# Substitutions in a minibinder against a Providencia WG repeat-containing protein

The target was a WG repeat-containing protein from Providencia, possibly a single domain of it.

Target sequence: MMIRYVAGLMSLGLMSFLSTAQNLEQQFSLWVENKKDKIECFEPQSSFKYCLGERPNSGLAVFDQKGQEVYQLYYFDNWPDEAQDGVYRIRKENKIGFADAISGEVVIDAIYDCAYPFEAGKAKVGIGCETQTDGEHSWWVGGNWTTITR

The site comprised a helix bearing aromatic and aliphatic side chains, together with neighbouring strands and loops. The starting design, a 92-residue minibinder, met it mainly through its first and fourth helices.

Starting sequence: MRFLISREQREELIRKLLRRIPVEKLEKLANLDGNPYVGDPNPPPDVREVLAEIEDAIREQAREDGYEPLSISQINLAILIAVNFIRDLQKQ

Folding the sequences together gives this model.
Amino acid sequence: MMIRYVAGLMSLGLMSFLSTAQNLEQQFSLWVENKKDKIECFEPQSSFKYCLGERPNSGLAVFDQKGQEVYQLYYFDNWPDEAQDGVYRIRKENKIGFADAISGEVVIDAIYDCAYPFEAGKAKVGIGCETQTDGEHSWWVGGNWTTITR
Amino acid sequence: MRFLISREQREELIRKLLRRIPVEKLEKLANLDGNPYVGDPNPPPDVREVLAEIEDAIREQAREDGYEPLSISQINLAILIAVNFIRDLQKQ
């Protein structure tokens, strides 16, 4: 099978196409095994400072040039936070901050236990709050809250 | 509620994608220099068309496999992994 997929050396039309497709799946499986400990990532645009990727068994994060995690994206309803007012929520060391959507740079340090997304240039943030859940929904309770502006 | 697929589920999805689309689509992206505009809001029109076709194929395969709709971030990561595989294959 694999030897026959090198159609450039042999003019076996239909057999070459079928052999190539099956071989690609097998080659991908081997390639994945050789890559299992590496982080696959990309730069969303040229101005982005970090490499955006996914840790094994976790959500999206950004990595520096040495491959070290800088922060994780904040997740709501199993979805990575989308930018609002040019920033998105991040998580670092179990705290919440905000990063610039264009550059990926941290613009509000991850010091909050709770943080809503920005809306009309303002975001509610809290320290000392806790997450409560009923298994399907989550909400924050307690803590000292304030509004930050940008 | 939206769900994040596992690494293993994404790899299986890519394996099935390789059966579903002509490899030439991935090769077009792999032949570009650097990042192949995955996740770029404004790629060149011909690259946009190829990305859209691959995105649609991934969404259809995921639907057939019974997944909830994938986030664009999950789709973009799957495309990048597939492109990197093709690039490595071309080096052999």

All structures and binding outcomes described here are computational predictions, not experimental observations.

## 1. E11Q/R15K

E11Q/R15K ranked about the same as the starting design, which remained the current lead. In the binder's first helix, Gln11 lay against target Val32 as glutamate had. Lys15 kept the hydrogen bond to target Ser29 but rested on Phe28 instead of Glu25. The pose shifted, with both positions tolerating similar polar side chains.

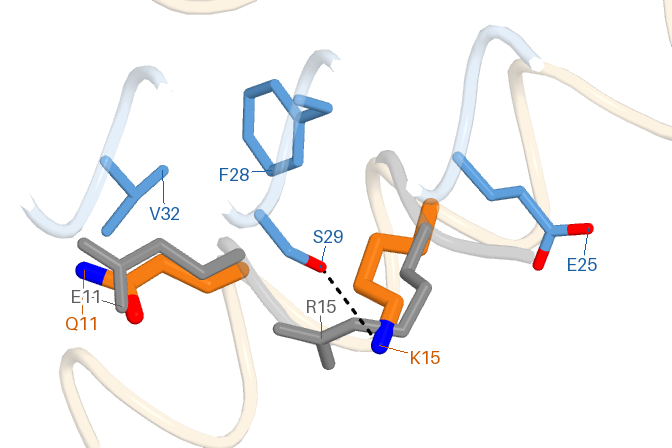
R15K and E11Q near target Glu25, Phe28, Ser29 and Val32, with old side chains gray, new ones orange and target residues blue. Dashes in these pictures mark polar contacts in a single prediction; only those that persist from model to model count as bonds in the text.

## 2. L70F/L89Y

L70F/L89Y left the ranking essentially unchanged. Binder loop residue 70, previously without a steady contact, only grazed target Trp79 as phenylalanine. In the fourth helix, Tyr89 kept leucine's contact with target Gln27, reached Leu24 and hydrogen-bonded to Asn23. These additions brought no net gain, and the pair was dropped.

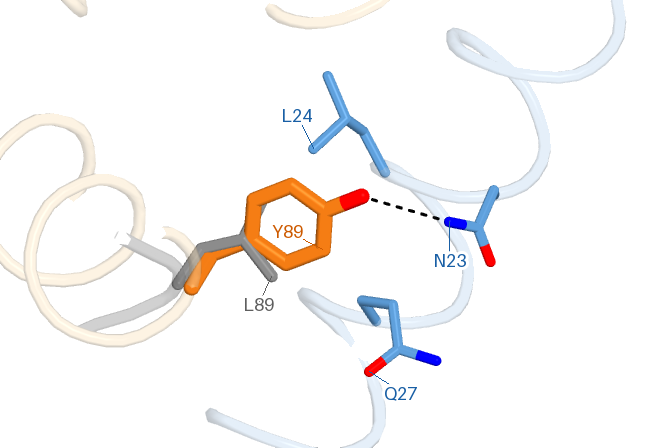
L89Y beside target Asn23, Leu24 and Gln27.

## 3. R2Q/V23I/P69D

R2Q/V23I/P69D also ranked level with the starting design and was not kept. Among the binder's loop residues, Gln2 lost arginine's contact with target Trp79, which Asp69 now only brushed. In the second helix, Ile23 touched target Leu24 just as valine had.

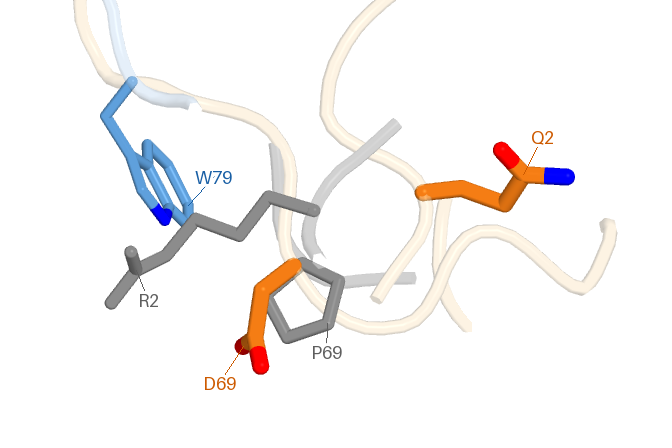
R2Q and P69D near target Trp79, with the old binder laid onto the new pose.

## 4. L4M/K28F/I81T

L4M/K28F/I81T ranked better and became the current lead. Binder loop residue Met4 reached target Trp79 and Pro80, where leucine had made no steady contact. In the fourth helix, Thr81 gave up isoleucine's contact with target Phe28, stayed against Trp31 and Glu40, and added a hydrogen bond to Glu40. Binder position 28, in the second helix, had no steady contact before or after.

Flexible methionine may have suited the nonpolar patch it reached, but no substitution was tested alone.

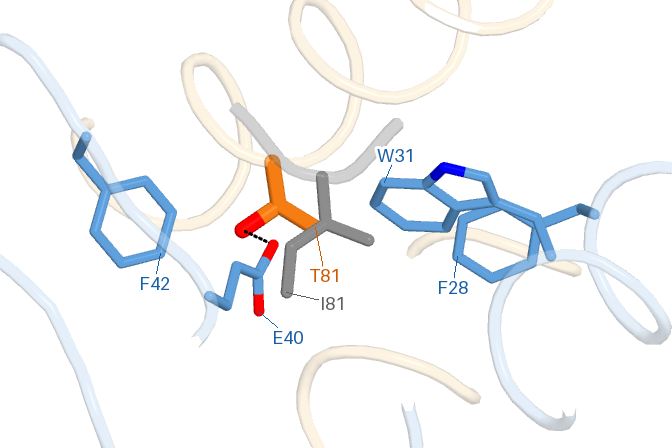
I81T among target Phe28, Trp31, Glu40 and Phe42.

## 5. S73L/T81V

S73L/T81V ranked better still, and both substitutions were carried forward. In the binder's fourth helix, Ser73 had made no steady contact, whereas leucine settled against target Phe48, Leu52 and Tyr88 in a shifted pose. Val81 gave up the hydrogen bond to target Glu40 and restored contact with Phe28, while still touching Trp31 and Glu40.

Both changes replaced a hydroxyl-bearing side chain with hydrocarbon beside aromatic rings. Greater hydrophobic burial was a plausible explanation, although the two contributions could not be separated.

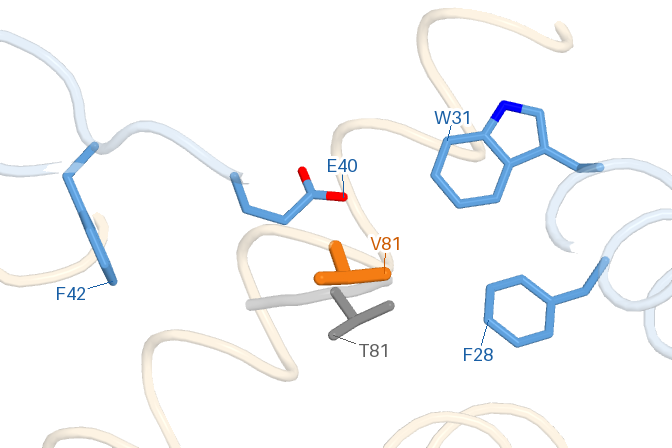
T81V among target Phe28, Trp31, Glu40 and Phe42.

## 6. L73M/L77E

L73M/L77E ranked worse than the current lead and was discarded. Binder Met73 only skimmed target Leu52, losing leucine's contacts with Phe48 and Tyr88. One helical turn along, Leu77 had lain against target Glu40 and Leu52, while Glu77 touched Phe42 and brought its negative charge close to Glu40. The pose moved, and binder Asn84 lost its hydrogen bond to that target glutamate. Charge repulsion, poorer packing or both may have been responsible.

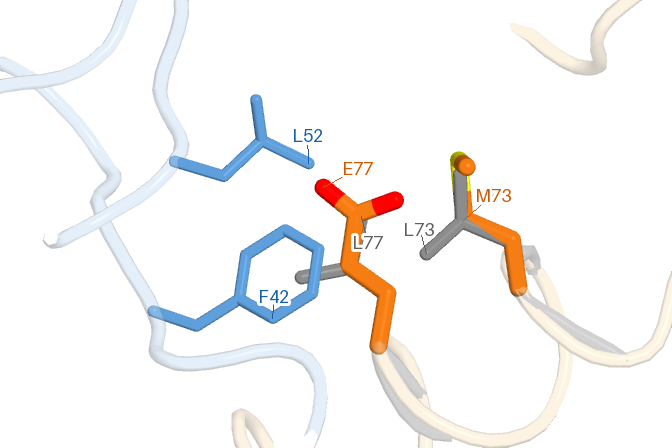
L73M and L77E near target Phe42 and Leu52, with the old binder laid onto the new pose.

## 7. N35L/G39T/L89F

N35L/G39T/L89F ranked worse, leaving the current lead in place. In a binder loop, Leu35 lost asparagine's contact with target Gln45 and only brushed Glu43, while Thr39 grazed Gln45 where glycine had no steady contact. Phe89 added target Leu24 to its contact with Gln27, and the pose shifted.

Since an aromatic residue at position 89 had been tolerated in variant 2, the loop changes were the likelier cause. Glycine permits backbone shapes that threonine disfavors, but that explanation was untested.

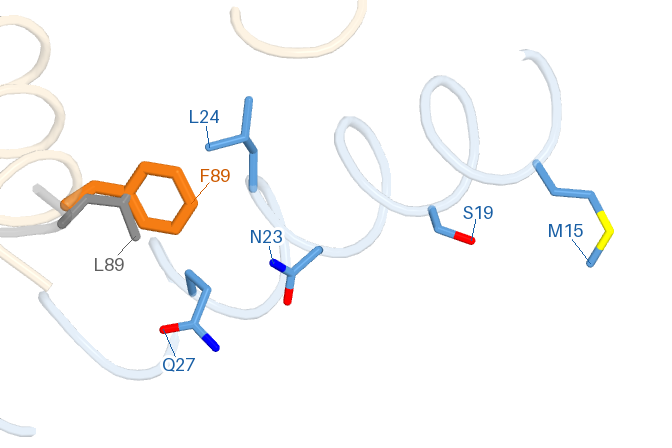
L89F near target Asn23, Leu24 and Gln27.

## 8. E24Q

E24Q made no appreciable difference to the ranking and was not retained. This position in the binder's second helix had no steady target contact in either form, consistent with its charge mattering little.

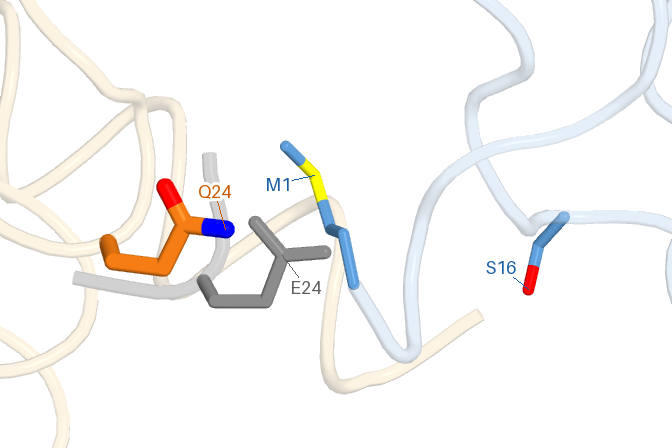
E24Q with target Met1 and Ser16.

## 9. L80F

With L80F, the design ranked alongside the current lead, which was kept. Leu80, in the binder's fourth helix, had contacted target Glu40, Cys41 and Phe42. Phenylalanine retained only Phe42 as the pose adjusted, so the larger ring was accommodated without evident benefit.

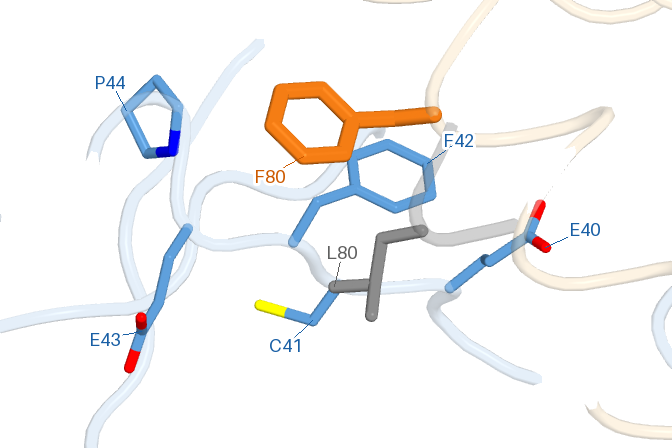
L80F beside target Glu40, Cys41 and Phe42.

## 10. F85T

F85T ranked worse and was set aside. From the binder's fourth helix, Phe85 had spanned target Leu24, Gln27, Phe28 and Trp31. Threonine reached only Phe28, and the pose shifted. A short, partly polar side chain probably could not cover the broad hydrophobic surface that the ring had occupied.

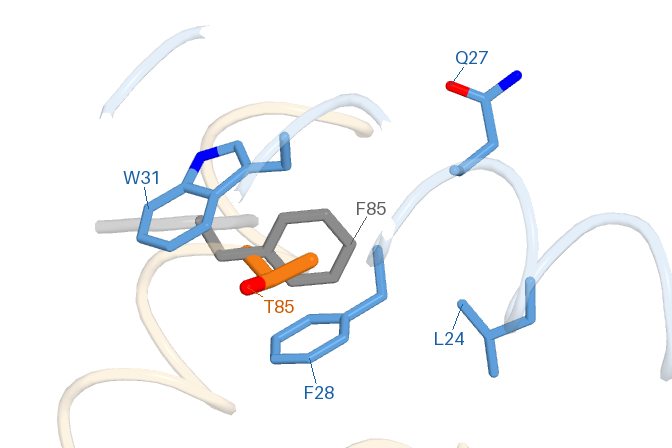
F85T facing target Leu24, Gln27, Phe28 and Trp31.

## 11. R7K/L18V

R7K/L18V ranked much like the current lead and did not replace it. In the binder's first helix, Arg7 had touched target Lys38 and made a backbone hydrogen bond with Glu54, whereas lysine lay against Pro56. Val18 kept leucine's contact with target Leu24 but exchanged Phe28 for Glu25. The shifted pose evidently accommodated both conservative changes.

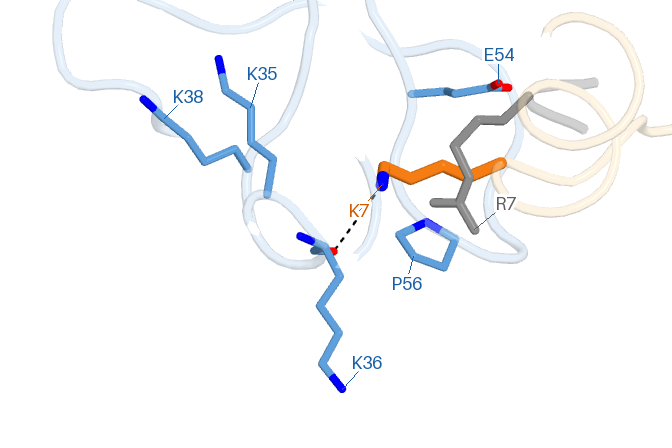
R7K near target Lys38, Glu54 and Pro56.

## 12. R15S/R19K

R15S/R19K neither raised nor lowered the ranking noticeably and was dropped. In a shifted pose, binder Ser15 touched target Phe28 and lost arginine's contacts with Glu25 and Ser29. A turn further along the first helix, Lys19 preserved the salt bridge to target Glu25, suggesting that either positive side chain could serve.

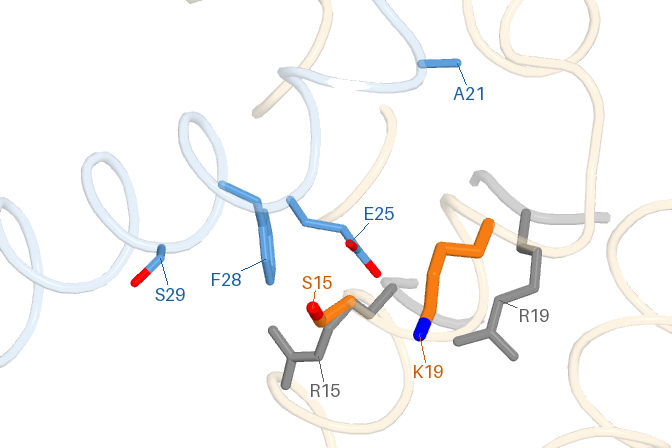
R15S and R19K near target Glu25, Phe28 and Ser29.

## 13. E11Q/P41L/F85L

E11Q/P41L/F85L ranked worse, and the current lead stood. Binder Gln11 touched target Phe28 as well as Val32, and loop residue Leu41 lost proline's faint contact with target Ser47. Leu85 retained target Leu24, Phe28 and Trp31 but no longer reached Gln27.

E11Q had been tolerated in variant 1. The decline fitted a preference for a large ring at position 85, although losing the loop's rigid proline could also have contributed.

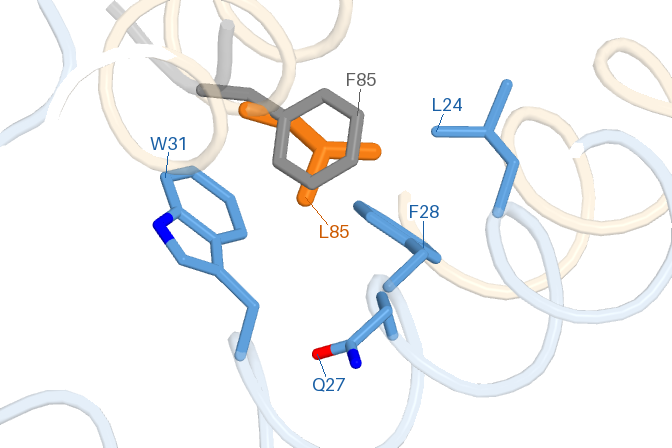
F85L facing target Leu24, Gln27, Phe28 and Trp31.

## 14. R15S

R15S alone ranked about even with the current lead and was not adopted. The pose moved, and binder Ser15 again touched target Phe28 in place of Glu25 and Ser29. Arginine's hydrogen bond to Ser29 therefore appeared dispensable.

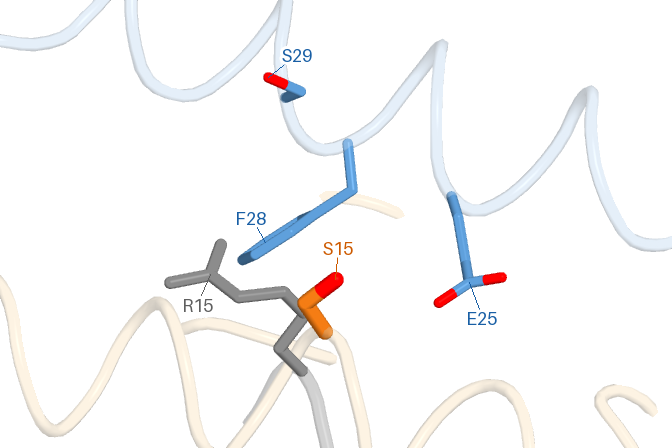
R15S near target Glu25, Phe28 and Ser29.

## 15. D33P

D33P ranked far better and became the current lead. Neither aspartate nor proline at this binder loop position made a steady target contact. Elsewhere, binder Arg2 lost contact with target Trp79, and binder Arg7 lost its backbone hydrogen bond with target Glu54.

These contacts did not explain the gain. Proline restricts the backbone and may have steadied the following stretch of loop, where binder Val38 and Gly39 made backbone hydrogen bonds with target Ser46 and Ser47, respectively, in the resulting model.

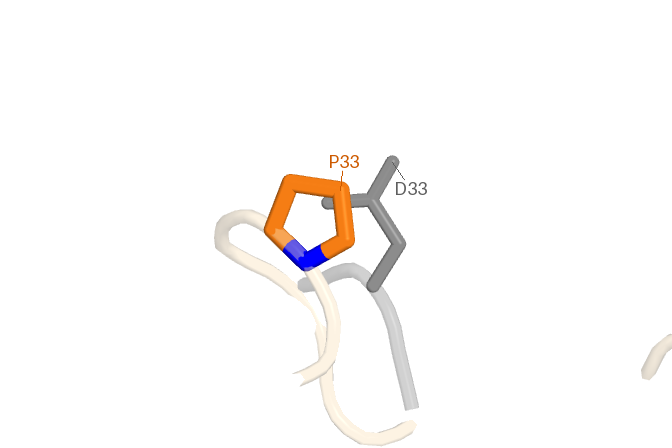
D33P, with no target residue close enough to be drawn.

## Final design and target preferences

The best design overall was variant 15, carrying L4M/K28F/D33P/S73L/I81V. It ranked far better than the starting design, and its interface was predicted with confidence.

Final sequence: MRFMISREQREELIRKLLRRIPVEKLEFLANLPGNPYVGDPNPPPDVREVLAEIEDAIREQAREDGYEPLSILQINLAILVAVNFIRDLQKQ

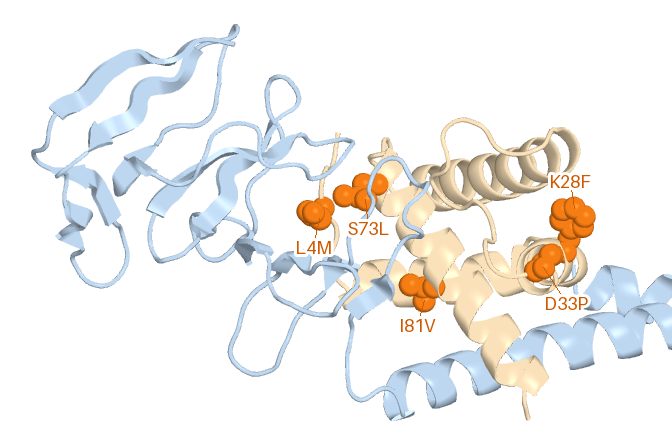
The whole final complex, with the target pale blue, the binder pale orange and side chains that differ from the start as orange spheres.

The predictions favored a largely hydrophobic face on the binder's fourth helix. This placed the ring of Phe85 across target Leu24, Gln27, Phe28 and Trp31, the compact Val81 against Phe28 and Trp31, and Leu73 against Phe42 and Phe48. Binder Leu77 and Leu80 covered target Glu40 and Phe42, while Met4 reached target Leu60, Leu73 and Pro80. Away from direct contact, proline was strongly favored over aspartate at binder position 33.

Polar contacts bordered this core. Binder Asn84 and Asp88 hydrogen-bonded to target Glu40 and Trp31, respectively, though neither was varied. Positive side chains at binder positions 7 and 19 paired with target Glu54 and Glu25, while position 15 was permissive.

The predictions argued against shrinking binder Phe85. Less certainly, because the changes came in groups, they disfavored a negative charge at binder position 77, methionine at 73, and replacing loop residues Asn35, Gly39 or Pro41. Larger aromatic side chains at binder positions 80 and 89 offered no predicted advantage.